The starting design was a minibinder of 86 residues, set against an HTH tetR-type domain-containing protein from Bacillota. The structures and binding effects I will describe were all computed, and none was measured.

The target sequence was: MARSKEFDTSLVLHKAMEVFGHYGYEGTSLQNLLDGLGIARQSLYDTYGTKRDLFIKAVKHYVNEKSDAVISYLERPGSVKQAIADIFHEIVAVLQDGERRKECFIMHSAIDQVPHDPEIAAFFERDMTRLVEAFYEALVRARNQGELSGNRDLLALARYLYHERYSLTQVAKLTTDPKVLDDIAAVTLSKLDN

The binder began as: MSVEEYMELVLRNVERMSIEEADREAERAWEIADREHDEFVRRVRENPDPESVAEALREFLEKRRRISEVIYRLFALIDRKEAEQR

The two are predicted to dock like this:
């Protein structure tokens, strides 16, 4: 067993995102974190540092998990159009769930809620590059498999798909009507049709 | 009042604090640590040459050490008083 760290770091970061999602960054107290994480005060500080340090680690963990899942869908064998549909249906399902959507909101607000941090900005820039490249490579495969007609600008389409997935969260902040997100996803996916 | 003056005041008074006072001061010290980190990042961005970065880092690490002492003293007090309440 890890000696000074006899807890699952990944589970702790998951719980931290839940706590930050529930209270918001500014509204999260030290006691909220201690209660939600179930670790001692010194363990929290020794392992994660301050609120800002923990928040950055939790956001990075969350984003990495979600982006890895997107890439996993895009790399599976079979229909690329179906993989992209599954990706959009998943984010819509998350955003329509009253608890899970809060984590998406806090992730999208990370830069705005914590003073400007070049590390956070660089992280999100790398994440965008990673996802756009994954979409692009999948779209090239889709064309090679006959799922897309010939002379489309696949990089522009990849950037568009990234944008639409990222932007669904902003619309979800404005409305709880499930049809609004469903309609946006349907129109977005129609761009894959010839 | 400077951050250094504030922290010295807390250290002088910590043994006389209630749990509620110590909790509040721990949260504040924790927030001060975040602000000092932001300042360090800003200094490095404004003057990235190696000598200036090394100086900024040395100053930041000393401030972090002082803030950590305050935080650990407050945590120790809270733990002791909670144990006494049982």
């Amino acid at each position: 067993m890890a000696r000074s760290k006899e807890f699952d770091t990944s589970l702790v970061l998951h719980k931290a995102m839940e706590v930050f999602g529930h209270y918001g960054y500014e509204g999260t107290s030290l006691q909220n974190l201690l209660d939600g994480l179930g670790i001692a005060r010194q363990s929290l500080y020794d392992t994660y540092g301050t609120k800002r340090d923990l928040f950055i680690k939790a956001v990075k963990h969350y984003v990495n998990e979600k982006s890895d899942a997107v890439i996993s869908y895009l790399e599976r064998p079979g229909s690329v159009k179906q993989a992209i549909a599954d990706i959009f249906h998943e984010i819509v399902a998350v955003l329509q769930d009253g608890e899970r959507r809060k984590e998406c909101f806090i992730m999208h607000s990370a830069i705005d809620q914590v003073p400007h941090d070049p590390e956070i900005a660089a992280f999100f820039e790398r994440d965008m590059t990673r996802l756009v490249e994954a979409f692009y490579e999948a779209l090239v495969r889709a064309r090679n498999q006959g799922e897309l007609s010939g002379n489309r600008d696949l990089l522009a389409l990849a950037r568009y798909l990234y944008h639409e997935r990222y932007s669904l969260t902003q619309v979800a902040k404005l409305t709880t009507d499930p049809k609004v997100l469903d309609d946006i996803a349907a129109v977005t996916l129609s761009k894959l049709d010839n | 009042m400077s951050v250094e003056e504030y922290m010295e005041l807390v250290l002088r008074n910590v043994e006389r604090m209630s749990i509620e006072e110590a909790d509040r001061e721990a949260e504040r010290a924790w927030e001060i640590a975040d602000r000092e980190h932001d300042e360090f990042v800003r200094r490095v961005r404004e003057n990235p040459d190696p000598e200036s970065v090394a100086e900024a880092l040395r100053e930041f690490l000393e401030k972090r050490r002082r803030i950590s002492e305050v935080i650990y003293r407050l945590f120790a007090l809270i733990d002791r008083k909670e144990a006494e309440q049982r």

The binder met the target with its second and third helices. On the second, Glu27 hydrogen-bonded to the backbone of target Leu30, Trp30 nestled among target Leu30, Leu33, Tyr45, Thr50 and Lys51, and Asp34 and Asp38 faced target Arg52. On the third, Arg64 paired with target Asp53, while Ser68, Ile71, Tyr72 and Phe75 surrounded target Tyr45. Further along, Asp79 and Glu82 formed salt bridges with target Arg41.

Each mutant was built from the best design so far, which I will call the reference, and was compared with it. Every replacement was in the binder.

Introducing Glu27Leu lowered the predicted affinity. The glutamate had rested against target Ser29 and Leu30 and accepted a hydrogen bond from the Leu30 backbone. A leucine side chain cannot do that, so the backbone may have been left without a partner. The mutant could not be placed reliably on the target, however, so this remained an inference.

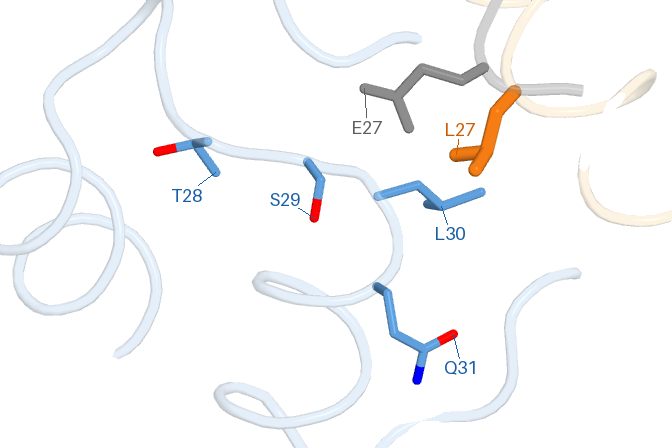
Glu27Leu is shown near target Thr28, Ser29, Leu30 and Gln31, with the old side chain gray, the new one orange and target residues blue. The close-ups each come from a single predicted structure, whose polar contacts are dashed; only those that persist from model to model count as bonds in the text.

The predicted effect of Arg64Ala was weaker binding. From the third helix, the arginine had reached both target Tyr45, through a hydrogen bond, and Asp53, through a salt bridge. Alanine offered neither reach nor polarity. With no dependable model of the complex, I could not say which loss mattered.

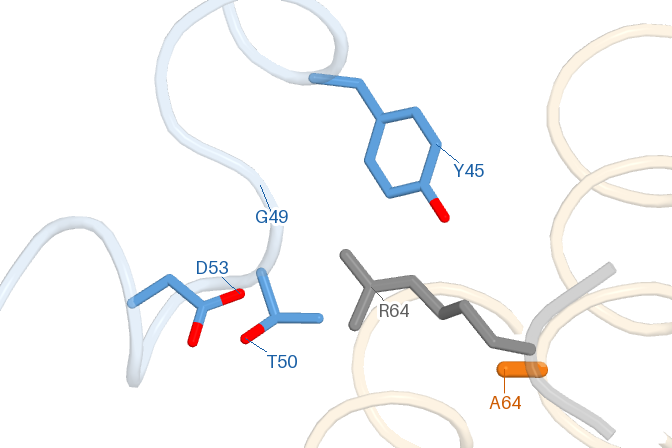
Arg64Ala is shown with target Tyr45, Gly49, Thr50 and Asp53.

Ile71Phe was a predicted loss for binding. The isoleucine had lain against the ring of target Tyr45. Phenylalanine is also hydrophobic, but larger and flatter, and perhaps did not fit among the binder side chains gathered there. Its own contacts were uncertain.

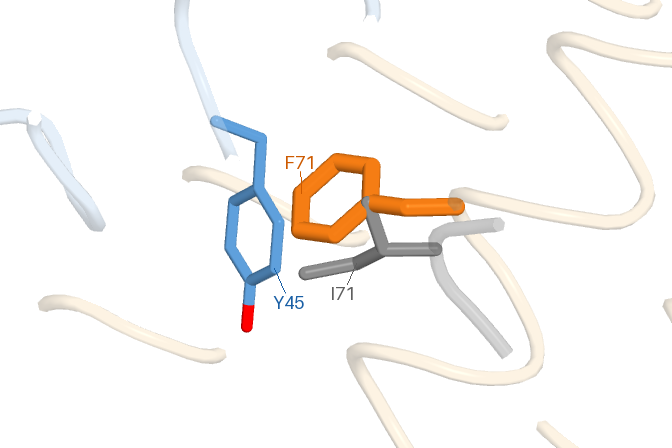
Ile71Phe is shown beside target Tyr45.

Relative to the reference, Asp79Pro was expected to bind far worse. It removed a salt bridge to target Arg41 and put proline, which lacks the backbone hydrogen a helix needs, into the third helix. Either could have hurt, and no trustworthy arrangement emerged to tell them apart. The starting design was still the reference.

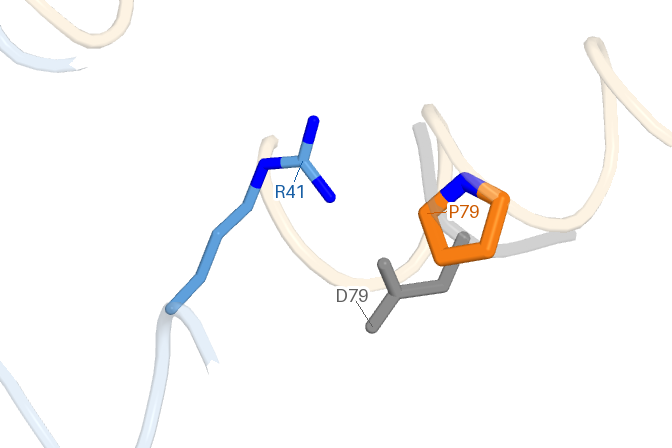
Asp79Pro is shown near target Arg41, with the mutant laid onto the earlier design's pose.

As for Trp30Tyr together with Asp38Phe, the binder ended up binding better in the prediction. Tyrosine kept the tryptophan's hydrophobic surroundings, though it lost the hydrogen bond to the backbone of target Gly49. Phe38 gave up the aspartate's salt bridge and only grazed target Arg52. Meanwhile, binder Glu27 gained a hydrogen bond to the backbone of target Gln31. The smaller ring may have let the helix settle differently, but I could not credit either replacement alone. The pair was carried forward in the new reference.

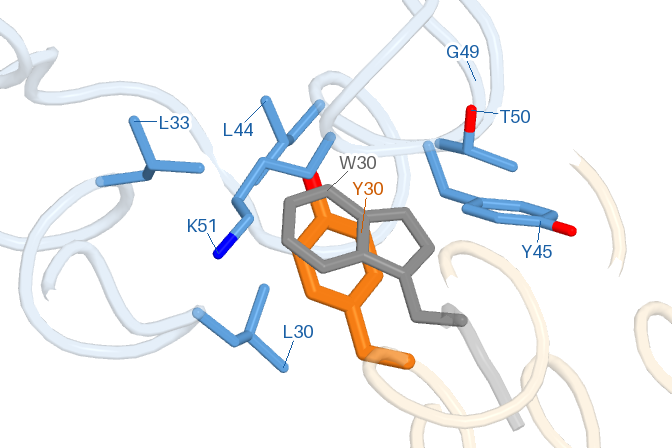
Trp30Tyr is shown among target Leu30, Leu33, Leu44, Tyr45, Gly49, Thr50 and Lys51.

Introducing Ile19Leu raised the predicted affinity. Neither residue made lasting contact with the target, so the contacts did not explain the gain. Leucine generally suits a helix better than isoleucine and may have steadied the second helix. Leu19 was kept.

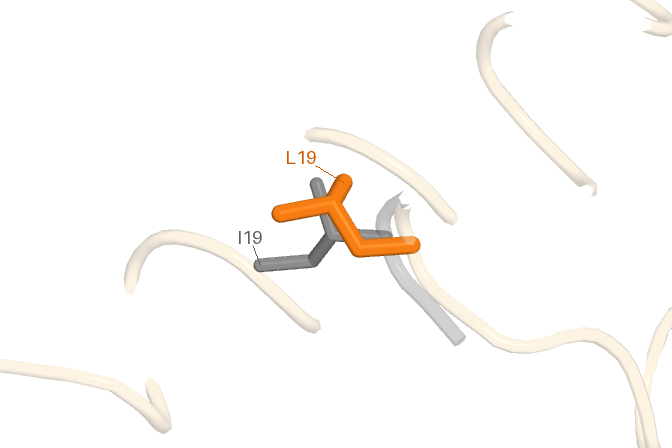
Ile19Leu is shown with no target residue close enough to be drawn.

The computed effect of Val41Leu was stronger binding. In the reference, this valine on the second helix touched Asp117 in a target loop. The longer leucine leaned on target Arg52 instead. An arginine has a stretch of hydrocarbon beneath its charged tip, which plausibly made a better partner for a nonpolar side chain. This mutant became the reference.

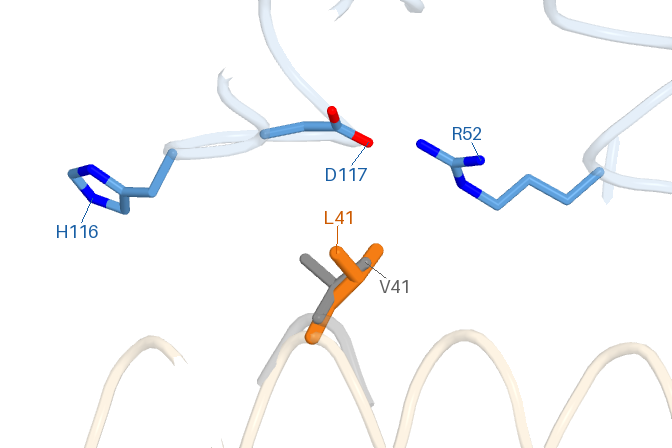
Val41Leu is shown with target Arg52, His116 and Asp117.

Asp23Gly with Arg64His was predicted to be binding-neutral. Position 23 stayed clear of the target with either residue. His64 lost the salt bridge to target Asp53 and merely brushed Tyr45 and Thr50. So that bridge seemed dispensable here, unless Gly23 compensated. Histidine may have retained useful bulk that alanine lacked, although the two were tried in different backgrounds. Neither replacement was kept.

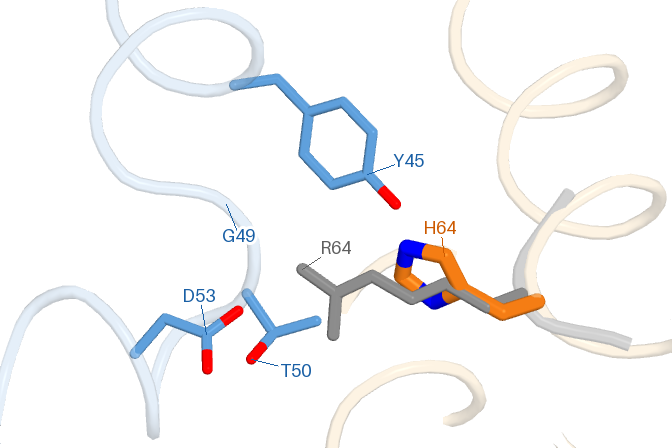
Arg64His is shown with target Tyr45, Gly49, Thr50 and Asp53.

Relative to the reference, His37Gln was expected to bind about the same. The histidine, on the second helix, had both touched and hydrogen-bonded to target Arg52. Glutamine still lay against Arg52 but turned its hydrogen bonding to target Thr50 and Asp53. It looked like an even exchange of polar partners, and His37 stayed.

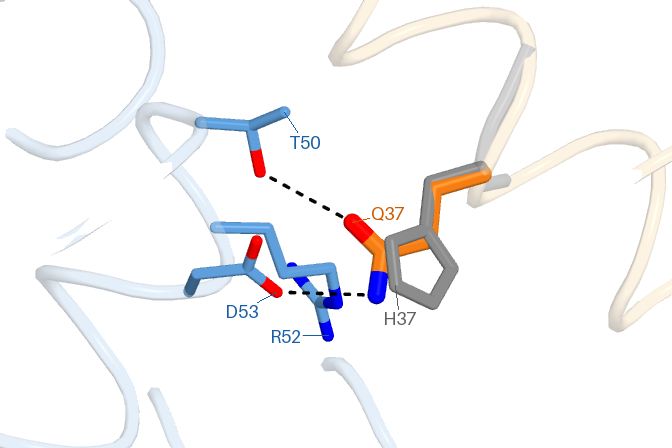
His37Gln is shown with target Thr50, Arg52 and Asp53.

As for Asp34Glu combined with His37Gln, the binder ended up with far worse predicted binding. Asp34 had hydrogen-bonded to target Tyr25 and the backbone of Arg52, and rested on Lys51. Glutamate kept Tyr25 and Lys51 but missed that backbone, and Gln37, while bonding to target Thr50 and Asp53, no longer touched Arg52. Elsewhere, binder Tyr30 gained a bond to the target Gly49 backbone, and binder Tyr72 slipped off target Gln42. Releasing Arg52 from both positions at once may have been the main cost.

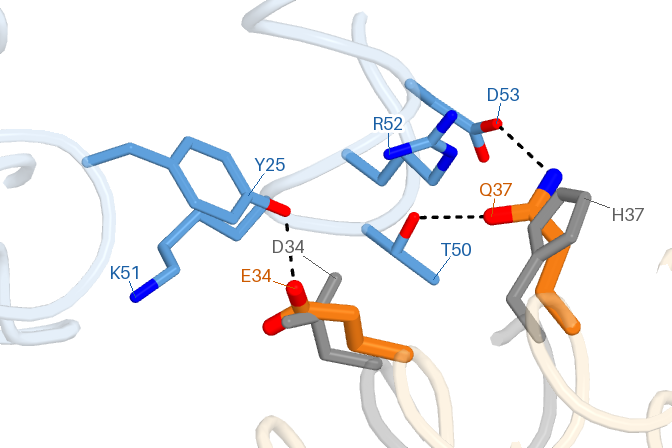
Asp34Glu and His37Gln are shown with target Tyr25, Thr50, Lys51, Arg52 and Asp53.

Introducing His37Gln with Arg86Gln left the predicted affinity about where it was. With Asp34 in place, Gln37 again lay against target Arg52 and bonded to Thr50 and Asp53. Position 86, at the binder's tail, had no persistent target contact before or after. The reference did not change.

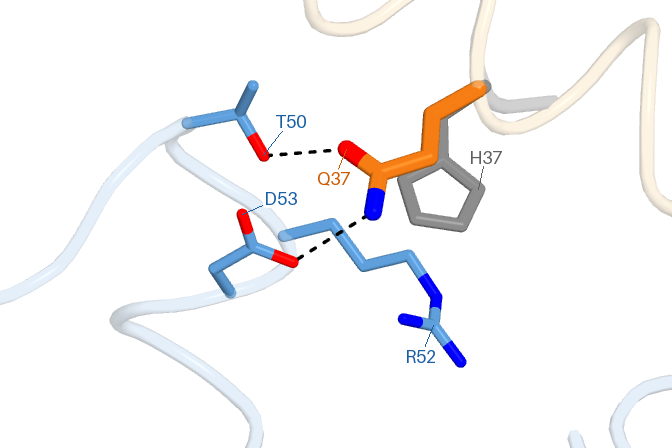
His37Gln is shown with target Thr50, Arg52 and Asp53.

The predicted effect of Asp34Glu alone was weaker binding. Glutamate held on to target Tyr25 and Lys51, even adding some packing against Tyr25, but again lost the Arg52 backbone. Since the charge was unchanged, the extra carbon had presumably put the carboxylate out of position. The loss was smaller than with Gln37 alongside, suggesting that His37 cushioned it.

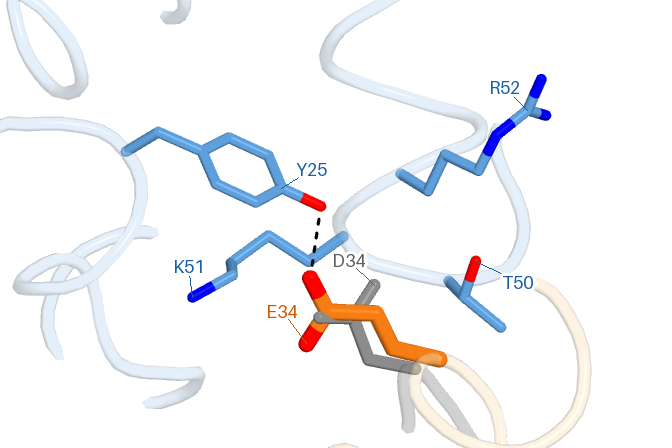
Asp34Glu is shown with target Tyr25, Thr50, Lys51 and Arg52.

Asp34Gln was a large predicted loss for binding. Glutamine has the extra length of glutamate and also lacks the negative charge, which probably suited the neighborhood of target Lys51 and Arg52. Where this mutant sat was uncertain, so I could only infer that both length and charge counted.

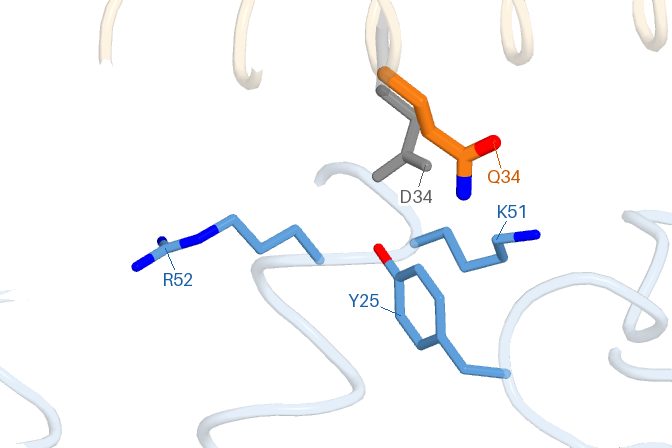
Asp34Gln is shown near target Tyr25, Lys51 and Arg52, with the mutant laid onto the earlier design's pose.

Relative to the reference, Tyr72Glu was expected to bind far worse. From the third helix, the tyrosine had covered target Gln42, Tyr45 and Asp46 and hydrogen-bonded to Asp46. Glutamate lost all of that and set a negative charge beside Asp46. Lost packing and repulsion probably both contributed.

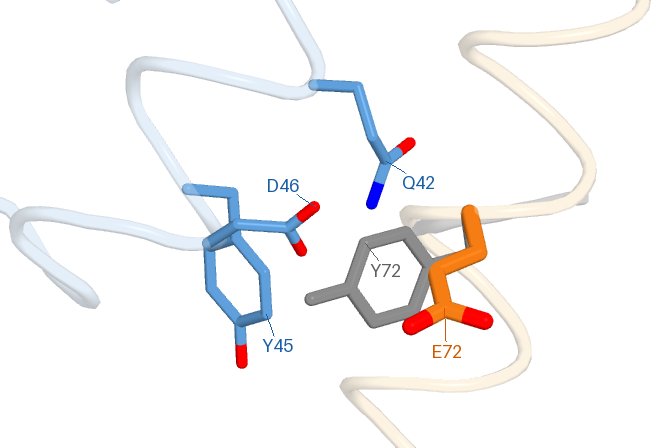
Tyr72Glu is shown with target Gln42, Tyr45 and Asp46.

As for Tyr30Trp with Phe38Asp, which restored the original residues, the binder ended up binding worse in the prediction. Trp30 had the same neighbors but bonded to the backbone of target Gly49, where tyrosine had used Lys51. Asp38 regained its salt bridge, giving up the packing that Phe38 by now made against target Tyr25 and Arg52. Binder Asp34 picked up target Thr50 and Arg52 contacts, and binder Arg45 bonded to target His116, while binder Glu27 lost the target Gln31 backbone. The new contacts evidently did not repay the losses. This supported the Tyr30 and Phe38 pair again, without separating their roles.

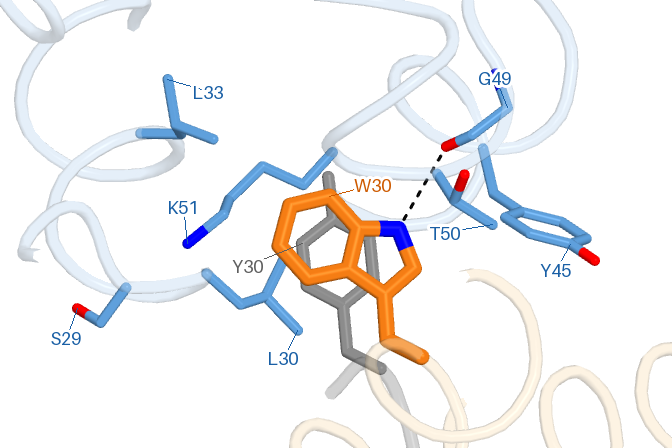
Tyr30Trp is shown with target Ser29, Leu30, Leu33, Tyr45, Gly49, Thr50 and Lys51.

The best design overall therefore carried Ile19Leu, Trp30Tyr, Asp38Phe and Val41Leu. It was predicted to bind far better than the start, with a confidently modelled interface.

Its sequence was: MSVEEYMELVLRNVERMSLEEADREAERAYEIADREHFEFLRRVRENPDPESVAEALREFLEKRRRISEVIYRLFALIDRKEAEQR

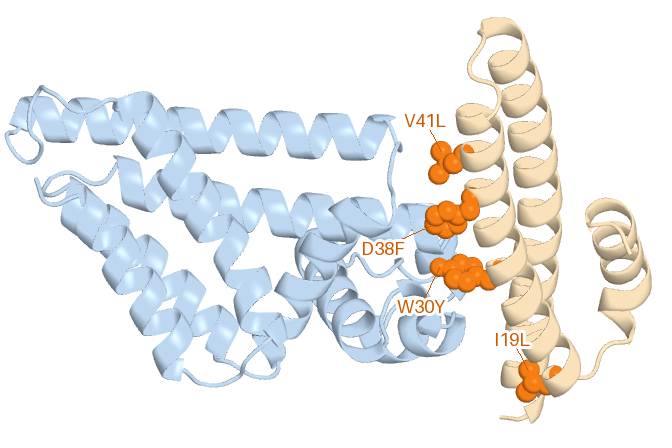
The whole final complex is shown with the target pale blue, the binder pale orange and the side chains that differ from the start as orange spheres.

So what did this target want? On the binder's second helix, the predictions favored hydrogen-bond acceptors for the target's exposed backbone: Glu27 for Leu30 and Gln31, and the short, charged Asp34 for Arg52. They favored Tyr30 in the hydrophobic patch by target Leu33 and Tyr45, taken together with Phe38 against target Tyr25 and Arg52. That arginine also suited nonpolar Leu41 and a polar residue at 37, either histidine or glutamine while Asp34 was present. Away from the interface, leucine was preferred at 19.

On the third helix, the predictions favored Ile71 and the aromatic, hydrogen-bonding Tyr72 around target Tyr45, and more than an alanine at 64. Binder Ser68, Phe75, Ile78 and Glu82 also lined the interface, the last joining Asp79 at target Arg41, but were never varied. The things to avoid were leucine at 27, a longer or uncharged side chain at 34, a bulky ring at 71, an acid at 72 facing target Asp46, and proline at 79.